# Changing a helical minibinder against a Methylobacterium DUF1843 protein

The target, a DUF1843 domain-containing protein from Methylobacterium: MDWSDCKHNPQAYGLAAAALTVALIKNLAVKGVLSQAEAREIVSSAQRELERSQASHVKAAKKIVENEIMPDFPDQ

The starting 71-residue minibinder: MSEKEKSKAKEIKIILRIIDKVLIVNEKMFEYIVKSGDDDGDEDLKELIKVLIKILKKLKEKVAKKLEKLQ

Backbone model:
């Protein structure tokens, strides 16, 4: 798949935006700029915003955050 | 302010610029989806990016407060 196909795929842009944002938060937590608790709070606020949404893909997005993102930011 | 605190403050200022650049990227991606999306199927994607922008703004606020405490 070449670049021009990706440019016309809005879902690919959403995935890229999510990947960049998560990577930034993870790296700031690793560097100690954010505590693990602070990073978890930011990700949890994203979950709360998704729960308020009526969008049809909210359930899938919520599961992705729960299963793929939140485990990188444990409570302790 | 100690030398360690001055160095940390400079690092945090660079990080704030990086957060701003990621915000701009998300806002441009949102604009692209709005311009290229002409059906209701893109609403889920718009909501995702809106959530990403909101949490990036929260991240910027938290990091900016850490800078204020050093200065």
């Amino acid at each position: 798949m070449d670049w021009s196909d990706c440019k016309h795929n809005p879902q690919a842009y959403g995935l890229a935006a999510a990947a960049l944002t998560v990577a930034l938060i993870k790296n700031l937590a690793v560097k100690g700029v954010l505590s693990q608790a602070e990073a978890r709070e930011i990700v949890s606020s994203a979950q709360r915003e998704l729960e308020r949404s009526q969008a049809s893909h909210v359930k899938a997005a919520k599961k992705i955050v729960e299963n793929e993102i939140m485990p990188d930011f444990p409570d302790q | 302010m100690s030398e360690k605190e001055k160095s940390k403050a400079k690092e945090i200022k660079i990080i704030l610029r990086i957060i701003d650049k990621v915000l701009i990227v998300n806002e441009k991606m949102f604009e692209y989806i709005v311009k290229s999306g002409d059906d209701d199927g893109d609403e889920d994607l718009k909501e995702l990016i809106k959530v990403l922008i909101k949490i990036l703004k929260k991240l910027k606020e938290k990091v900016a407060k850490k800078l204020e405490k050093l200065q």

The site was a largely nonpolar, helical surface. The binder's first helix lay against target P10, Y13, A17, L24 and L28. Its second covered target A18, T21, I42 and A46, with salt bridges to target E38, E41 and E49.

All structures and binding changes here were computed, not measured, with each variant judged by how a structure prediction model rated its interface. Each round changed the best design so far, called the parent.

## Round 1: D44Q+L52F+V63A

In the second helix, D44 touched target A55 and hydrogen-bonded to H57, L52 rested on target A17, A18 and T21, and V63 met target V33. The variant ranked worse. The model could not place it reliably, so no single change could be blamed.

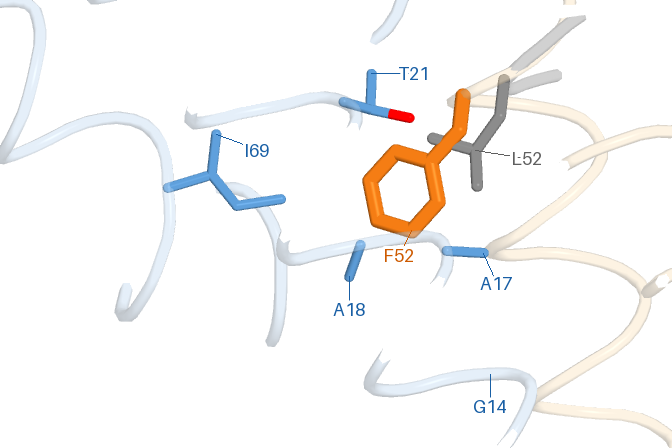
L52F near target A17, A18 and T21, with the old side chain gray, the new one orange and target residues blue. Only one of the repeated predictions is pictured each time, with dashes for its possible hydrogen bonds; the discussion ignores those that don't recur across predictions.

## Round 2: I19Y+D42E

I19, in the first helix, grazed target L24 and L28, while D42, in the loop, brushed target P10. Predicted binding was reduced. The pose was uncertain, though tyrosine may have been too bulky beside those leucines.

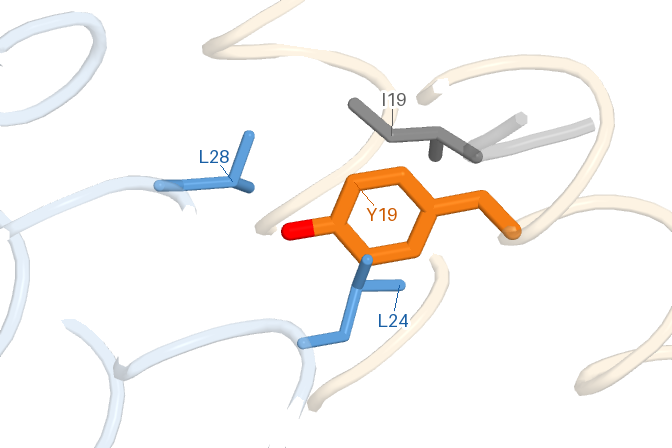
I19Y beside target L24 and L28.

## Round 3: M29L+K66Y

M29 lay against target Y13 and A17. Near the binder's end, K66 touched target V33 and L34, hydrogen-bonded to the V33 backbone and formed a salt bridge with E38. The modelled interface deteriorated, leaving no dependable pose. Tyrosine cannot replace lysine's charge, which may have contributed.

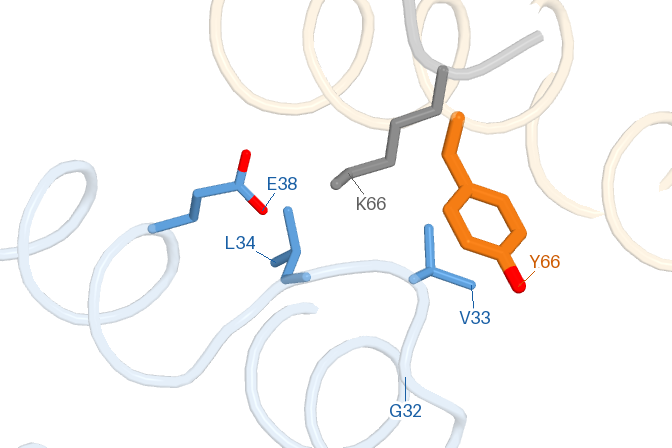
K66Y with target V33, L34 and E38.

## Round 4: L52I+L56K

Both binder leucines leaned on target T21, and L52 also covered A17 and A18. This pair ranked lower, without a trustworthy pose. A charge at 56 could be costly to bury, and isoleucine's branch at 52 could fit poorly.

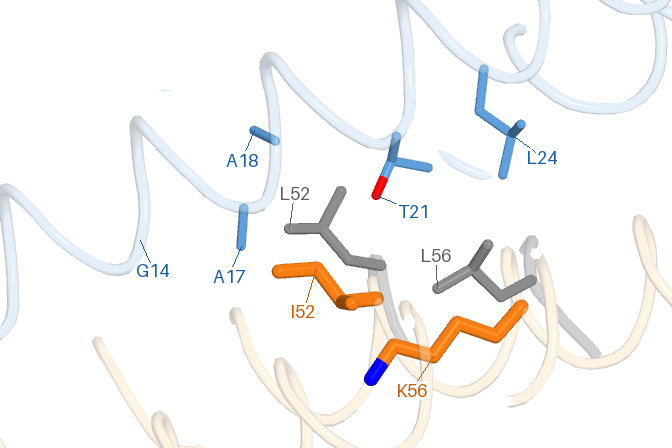
L52I and L56K near target A17, A18 and T21.

## Round 5: E47Y+L52F

E47 only skimmed target S53, whereas L52 sat on the target's A17, A18 and T21 patch. Predicted binding was essentially unchanged. The placement was again uncertain, but phenylalanine at 52 evidently did not always lower the ranking.

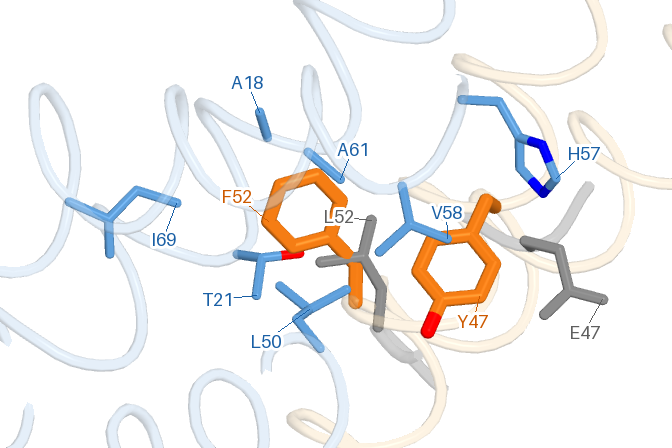
L52F and E47Y with target A18, T21, H57 and V58.

## Round 6: K8E+I18V+V51A

K8 and I18 made glancing contact with target V33 and L24, respectively, and V51 pressed against target A46 and E49. The variant ranked level with the parent. Binder E8 had no stable partner, V18 still brushed target L24, and A51 met target L50. New contacts from binder D44 and E47 around target H57, V58 and A60 may have offset the smaller side chains.

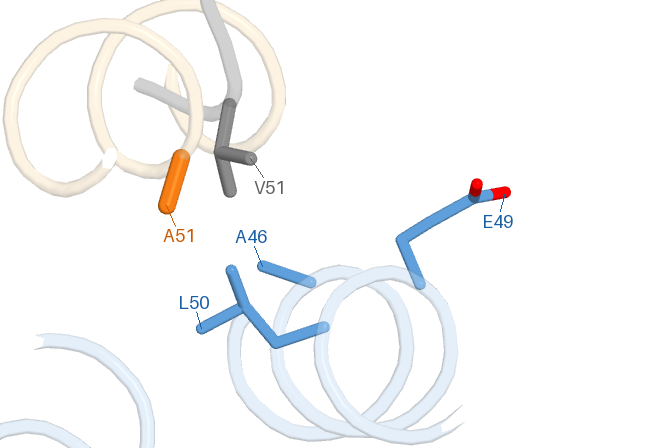
V51A near target A46, E49 and L50.

## Round 7: K8R+L56P+K58I

K8 lightly touched target V33, L56 rested on target T21, and K58 grazed target S45. The design was predicted to bind more weakly and could not be positioned with confidence. Proline was the natural suspect, since it interrupts a helix's backbone hydrogen bonds.

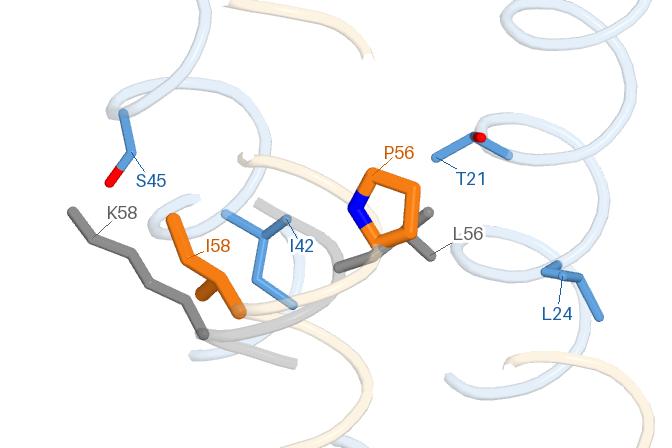
K58I and L56P near target T21, L24, I42 and S45.

## Round 8: I19F+L52F

I19 sat at the edge of target L24 and L28, and L52 covered target A17, A18 and T21. The double aromatic variant ranked worse, with an unresolved pose. Together with round 2, this hinted that position 19 had little room for a ring.

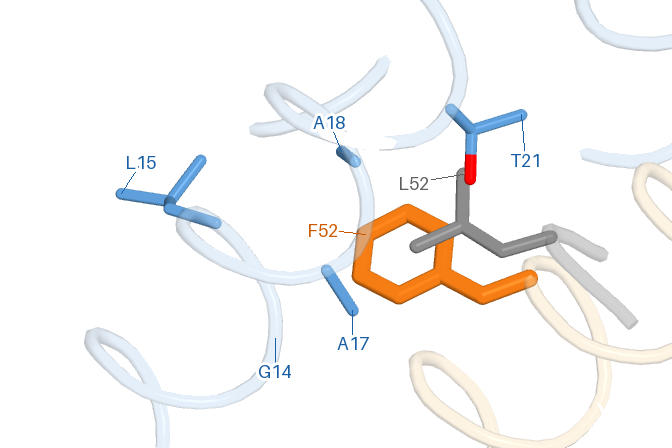
L52F beside target G14, A17, A18 and T21.

## Round 9: K8E+L59S

K8 brushed target V33, while L59 nestled among target L24, L28, L34 and I42. The ranking hardly moved. Binder E8 made no lasting contact, and S59 only skimmed target I25, L34 and I42. Binder K62 lost its salt bridge to target E41, but N26 gained a hydrogen bond to target T21. The contacts did not clearly explain why losing so much nonpolar packing was tolerated.

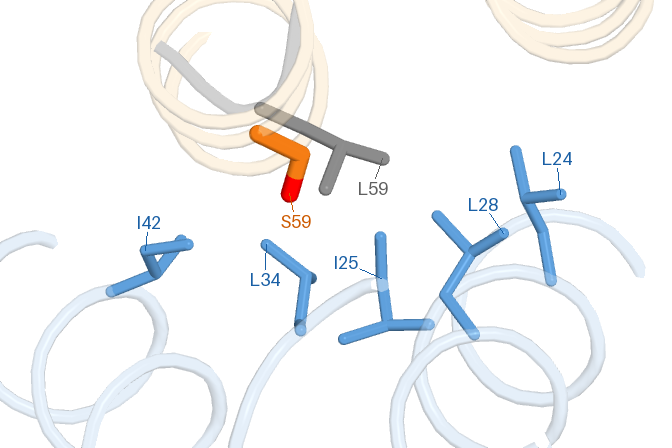
L59S among target L24, L28, L34 and I42.

## Round 10: I19V+I55M

I19 had marginal contact with target L24 and L28, and I55 lay over target T21, I42 and A46. The modelled interface improved greatly, and this variant became the parent.

Binder V19 only brushed target L24, but M55 reached target V43 and I69 while keeping I42 and A46. Methionine's longer, flexible chain probably extended into a nonpolar pocket that isoleucine could not fill, although neither change was tried alone. Nearby, binder E43 and E47 picked up target H57, and D44 shifted to target A60.

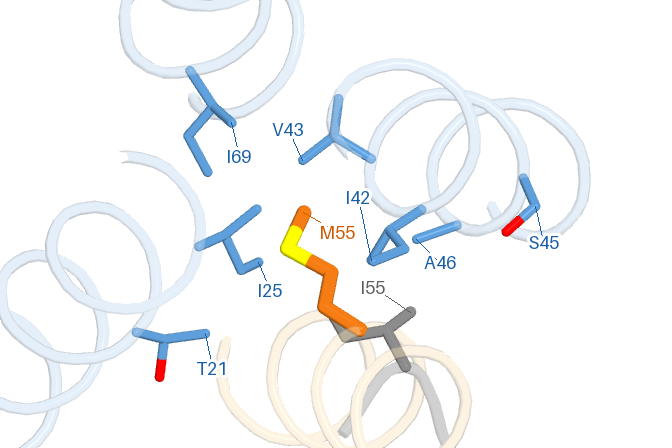
I55M with target I42, V43, A46 and I69.

## Round 11: N26Q+E47S

In the new parent, N26 grazed target Y13 and A17, and E47 touched target H57 and V58. Predicted binding stayed about the same. Binder Q26 hydrogen-bonded with target Y13, A17 and T21, while S47 kept V58. The added bonds may have merely repaid the cost of shedding water.

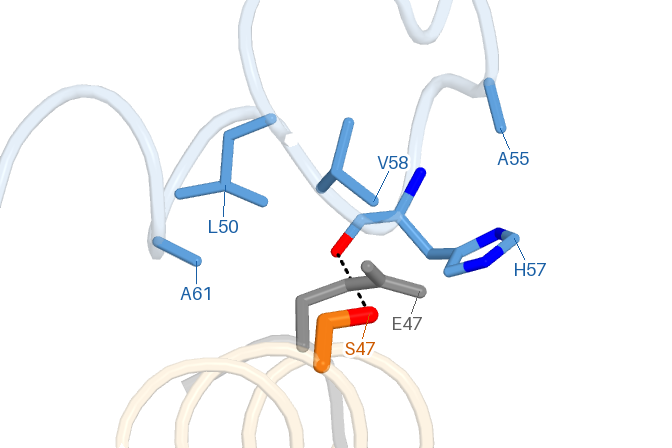
E47S near target H57 and V58.

## Round 12: V25R+E43T+L48I

V25 lay against target Y13, E43 against target H57, and L48 against target I64. The variant ranked far lower. Binder R25 scarcely reached Y13, T43 and I48 had no consistent partners, and M55 lost target V43. The changes may have shifted the second helix enough to loosen the methionine's fit.

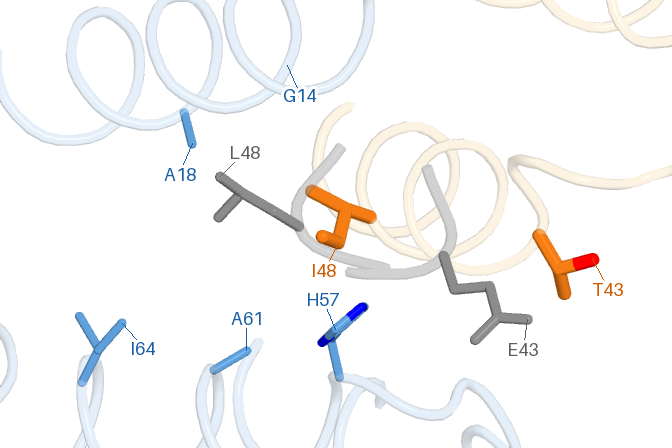
L48I and E43T near target H57, A61 and I64.

## Round 13: I49Y+K66Y

I49 had no regular target contact, while K66 held the target's V33 backbone, L34 and E38. Predicted binding fell sharply, and no reliable pose emerged. This second setback involving K66Y suggested that the lysine's polar contacts mattered, though tyrosine at 49 could also have disturbed the binder's fold.

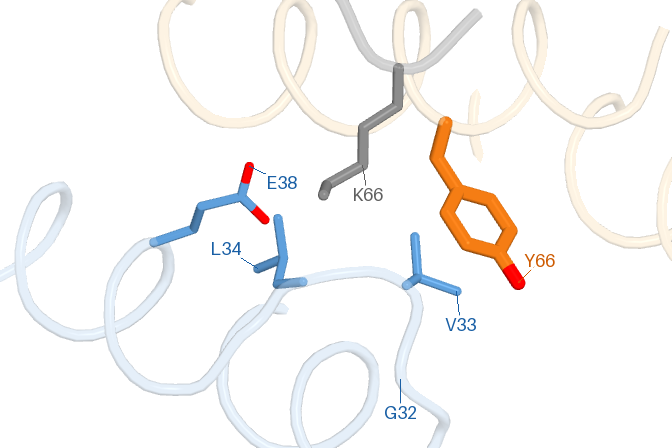
K66Y beside target G32, V33, L34 and E38.

## Round 14: M29I+Y32A+E47A

M29 touched target P10 and Y13, Y32 touched target K7, and E47 lay on target H57 and V58. The trio ranked better and was carried forward as the parent.

Binder I29 met target W3 and Y13, A32 met target C6, and A47 kept target V58. Binder I33 also gained target C6 and P10, and S36 gained target K7. Smaller side chains plausibly let the first helix settle against the target's N-terminal end, but the credit belonged to the set.

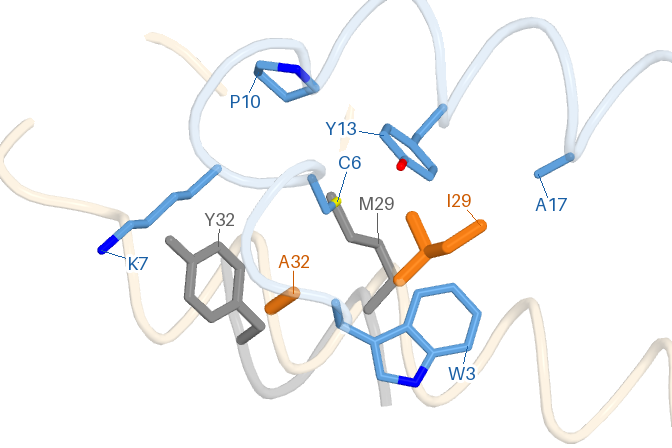
M29I and Y32A with target W3, C6, K7, P10 and Y13.

## Round 15: V25A+N26F+L48F

V25 now rested on target W3, N26 skimmed target A17 and T21, and L48 touched target I64. The modelled interface deteriorated badly. Binder A25 kept W3, F26 met target A17 and L20, and F48 met target A18, A61 and I64. However, binder V22, D44 and A47 lost target L24, A60 and V58, respectively, suggesting that the rings wedged the surfaces apart.

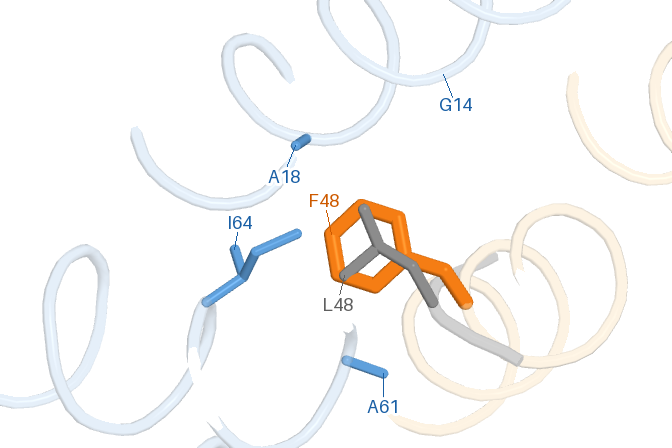
L48F among target G14, A18, A61 and I64.

## Round 16: D44S+L52D

D44 leaned on target A60, and L52 still covered target A17, A18 and T21. This design was predicted to bind much more weakly. Binder S44 hydrogen-bonded to the target's H57 backbone and D52 to target T21, but binder V22 and V25 lost their packing on target L20, L24 and W3. Burying a carboxylate beside alanines probably cost more than the hydrogen bonds returned.

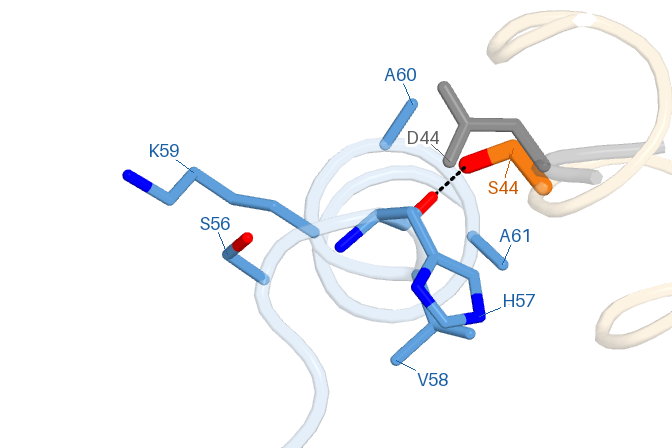
D44S near target H57 and A60.

## Round 17: D42N+K62I

In the loop, D42 hydrogen-bonded to target Q11, while second-helix K62 lay on target I42. Predicted binding improved, making this the next parent.

Binder N42 only brushed target P10 and Q11, and I62 stayed on target I42. Binder N26 gained a hydrogen bond to target T21, while K66 lost its packing on target V33 and L34. Isoleucine may suit a nonpolar neighbour better than lysine did, though the loop change could also have helped.

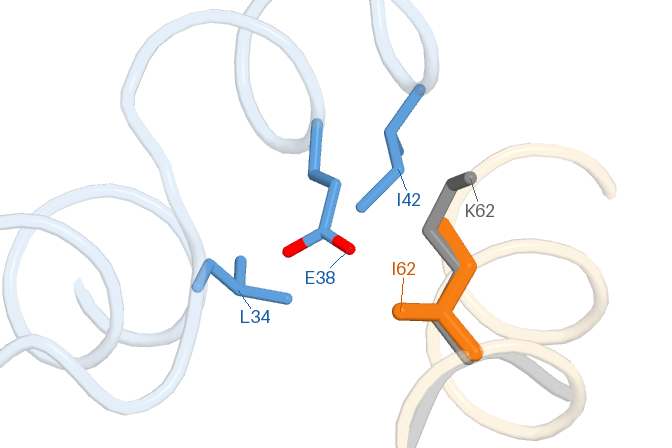
K62I with target L34, E38 and I42.

## Round 18: K21N+V25G+K54A

K21 had no persistent target partner, V25 touched target W3, and K54 formed a salt bridge with target E49. The variant ranked alongside the parent, which was retained. Binder N21 stayed clear, G25 grazed W3, A54 grazed target A46, and N26 lost its bond to target T21. The salt bridge appeared dispensable, perhaps because water competed for it.

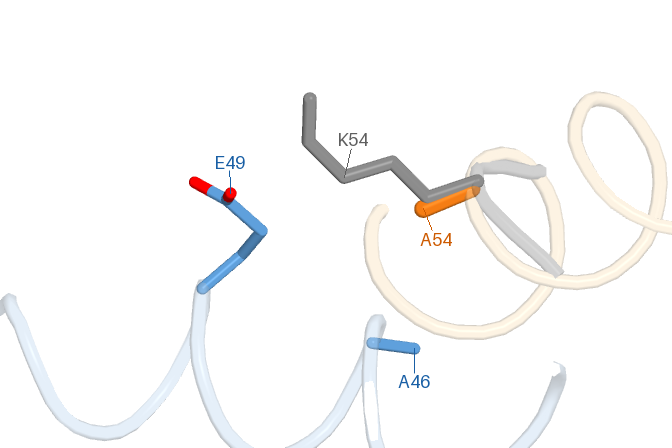
K54A near target A46 and E49.

## The best design

The round 17 design, carrying I19V+M29I+Y32A+D42N+E47A+I55M+K62I, ranked far higher than the start and had a confidently predicted interface.

Its sequence: MSEKEKSKAKEIKIILRIVDKVLIVNEKIFEAIVKSGDDDGNEDLKALIKVLIKMLKKLKEIVAKKLEKLQ

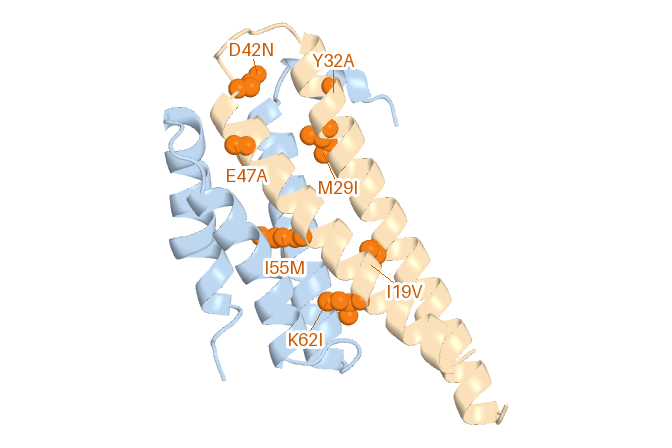
The final complex, with the target pale blue, the binder pale orange and the changed side chains as orange spheres.

## What this target wants

The predictions favored nonpolar side chains of well-matched shape along the second helix. The best design placed a flexible methionine at 55 against target I25, I42, V43, A46 and I69. Leucines at binder 48, 52 and 56 covered target I64, A17, A18 and T21, and isoleucine at 62 met target I42. Binder L59 also packed there, although serine was tolerated in the starting design.

On the first helix, the predictions favored compact residues: valine at 19, and isoleucine at 29 with alanine at 32 facing target W3, C6 and Y13. Among polar contacts, binder K66 to target E38 and the V33 backbone looked more worth keeping than binder K54 to target E49.

The lower-ranking variants argued against rings at binder 19 and 66, paired rings at 26 and 48, charges at 52 or 56, and proline within the helix. Because changes always came in groups, each of these preferences remained an inference.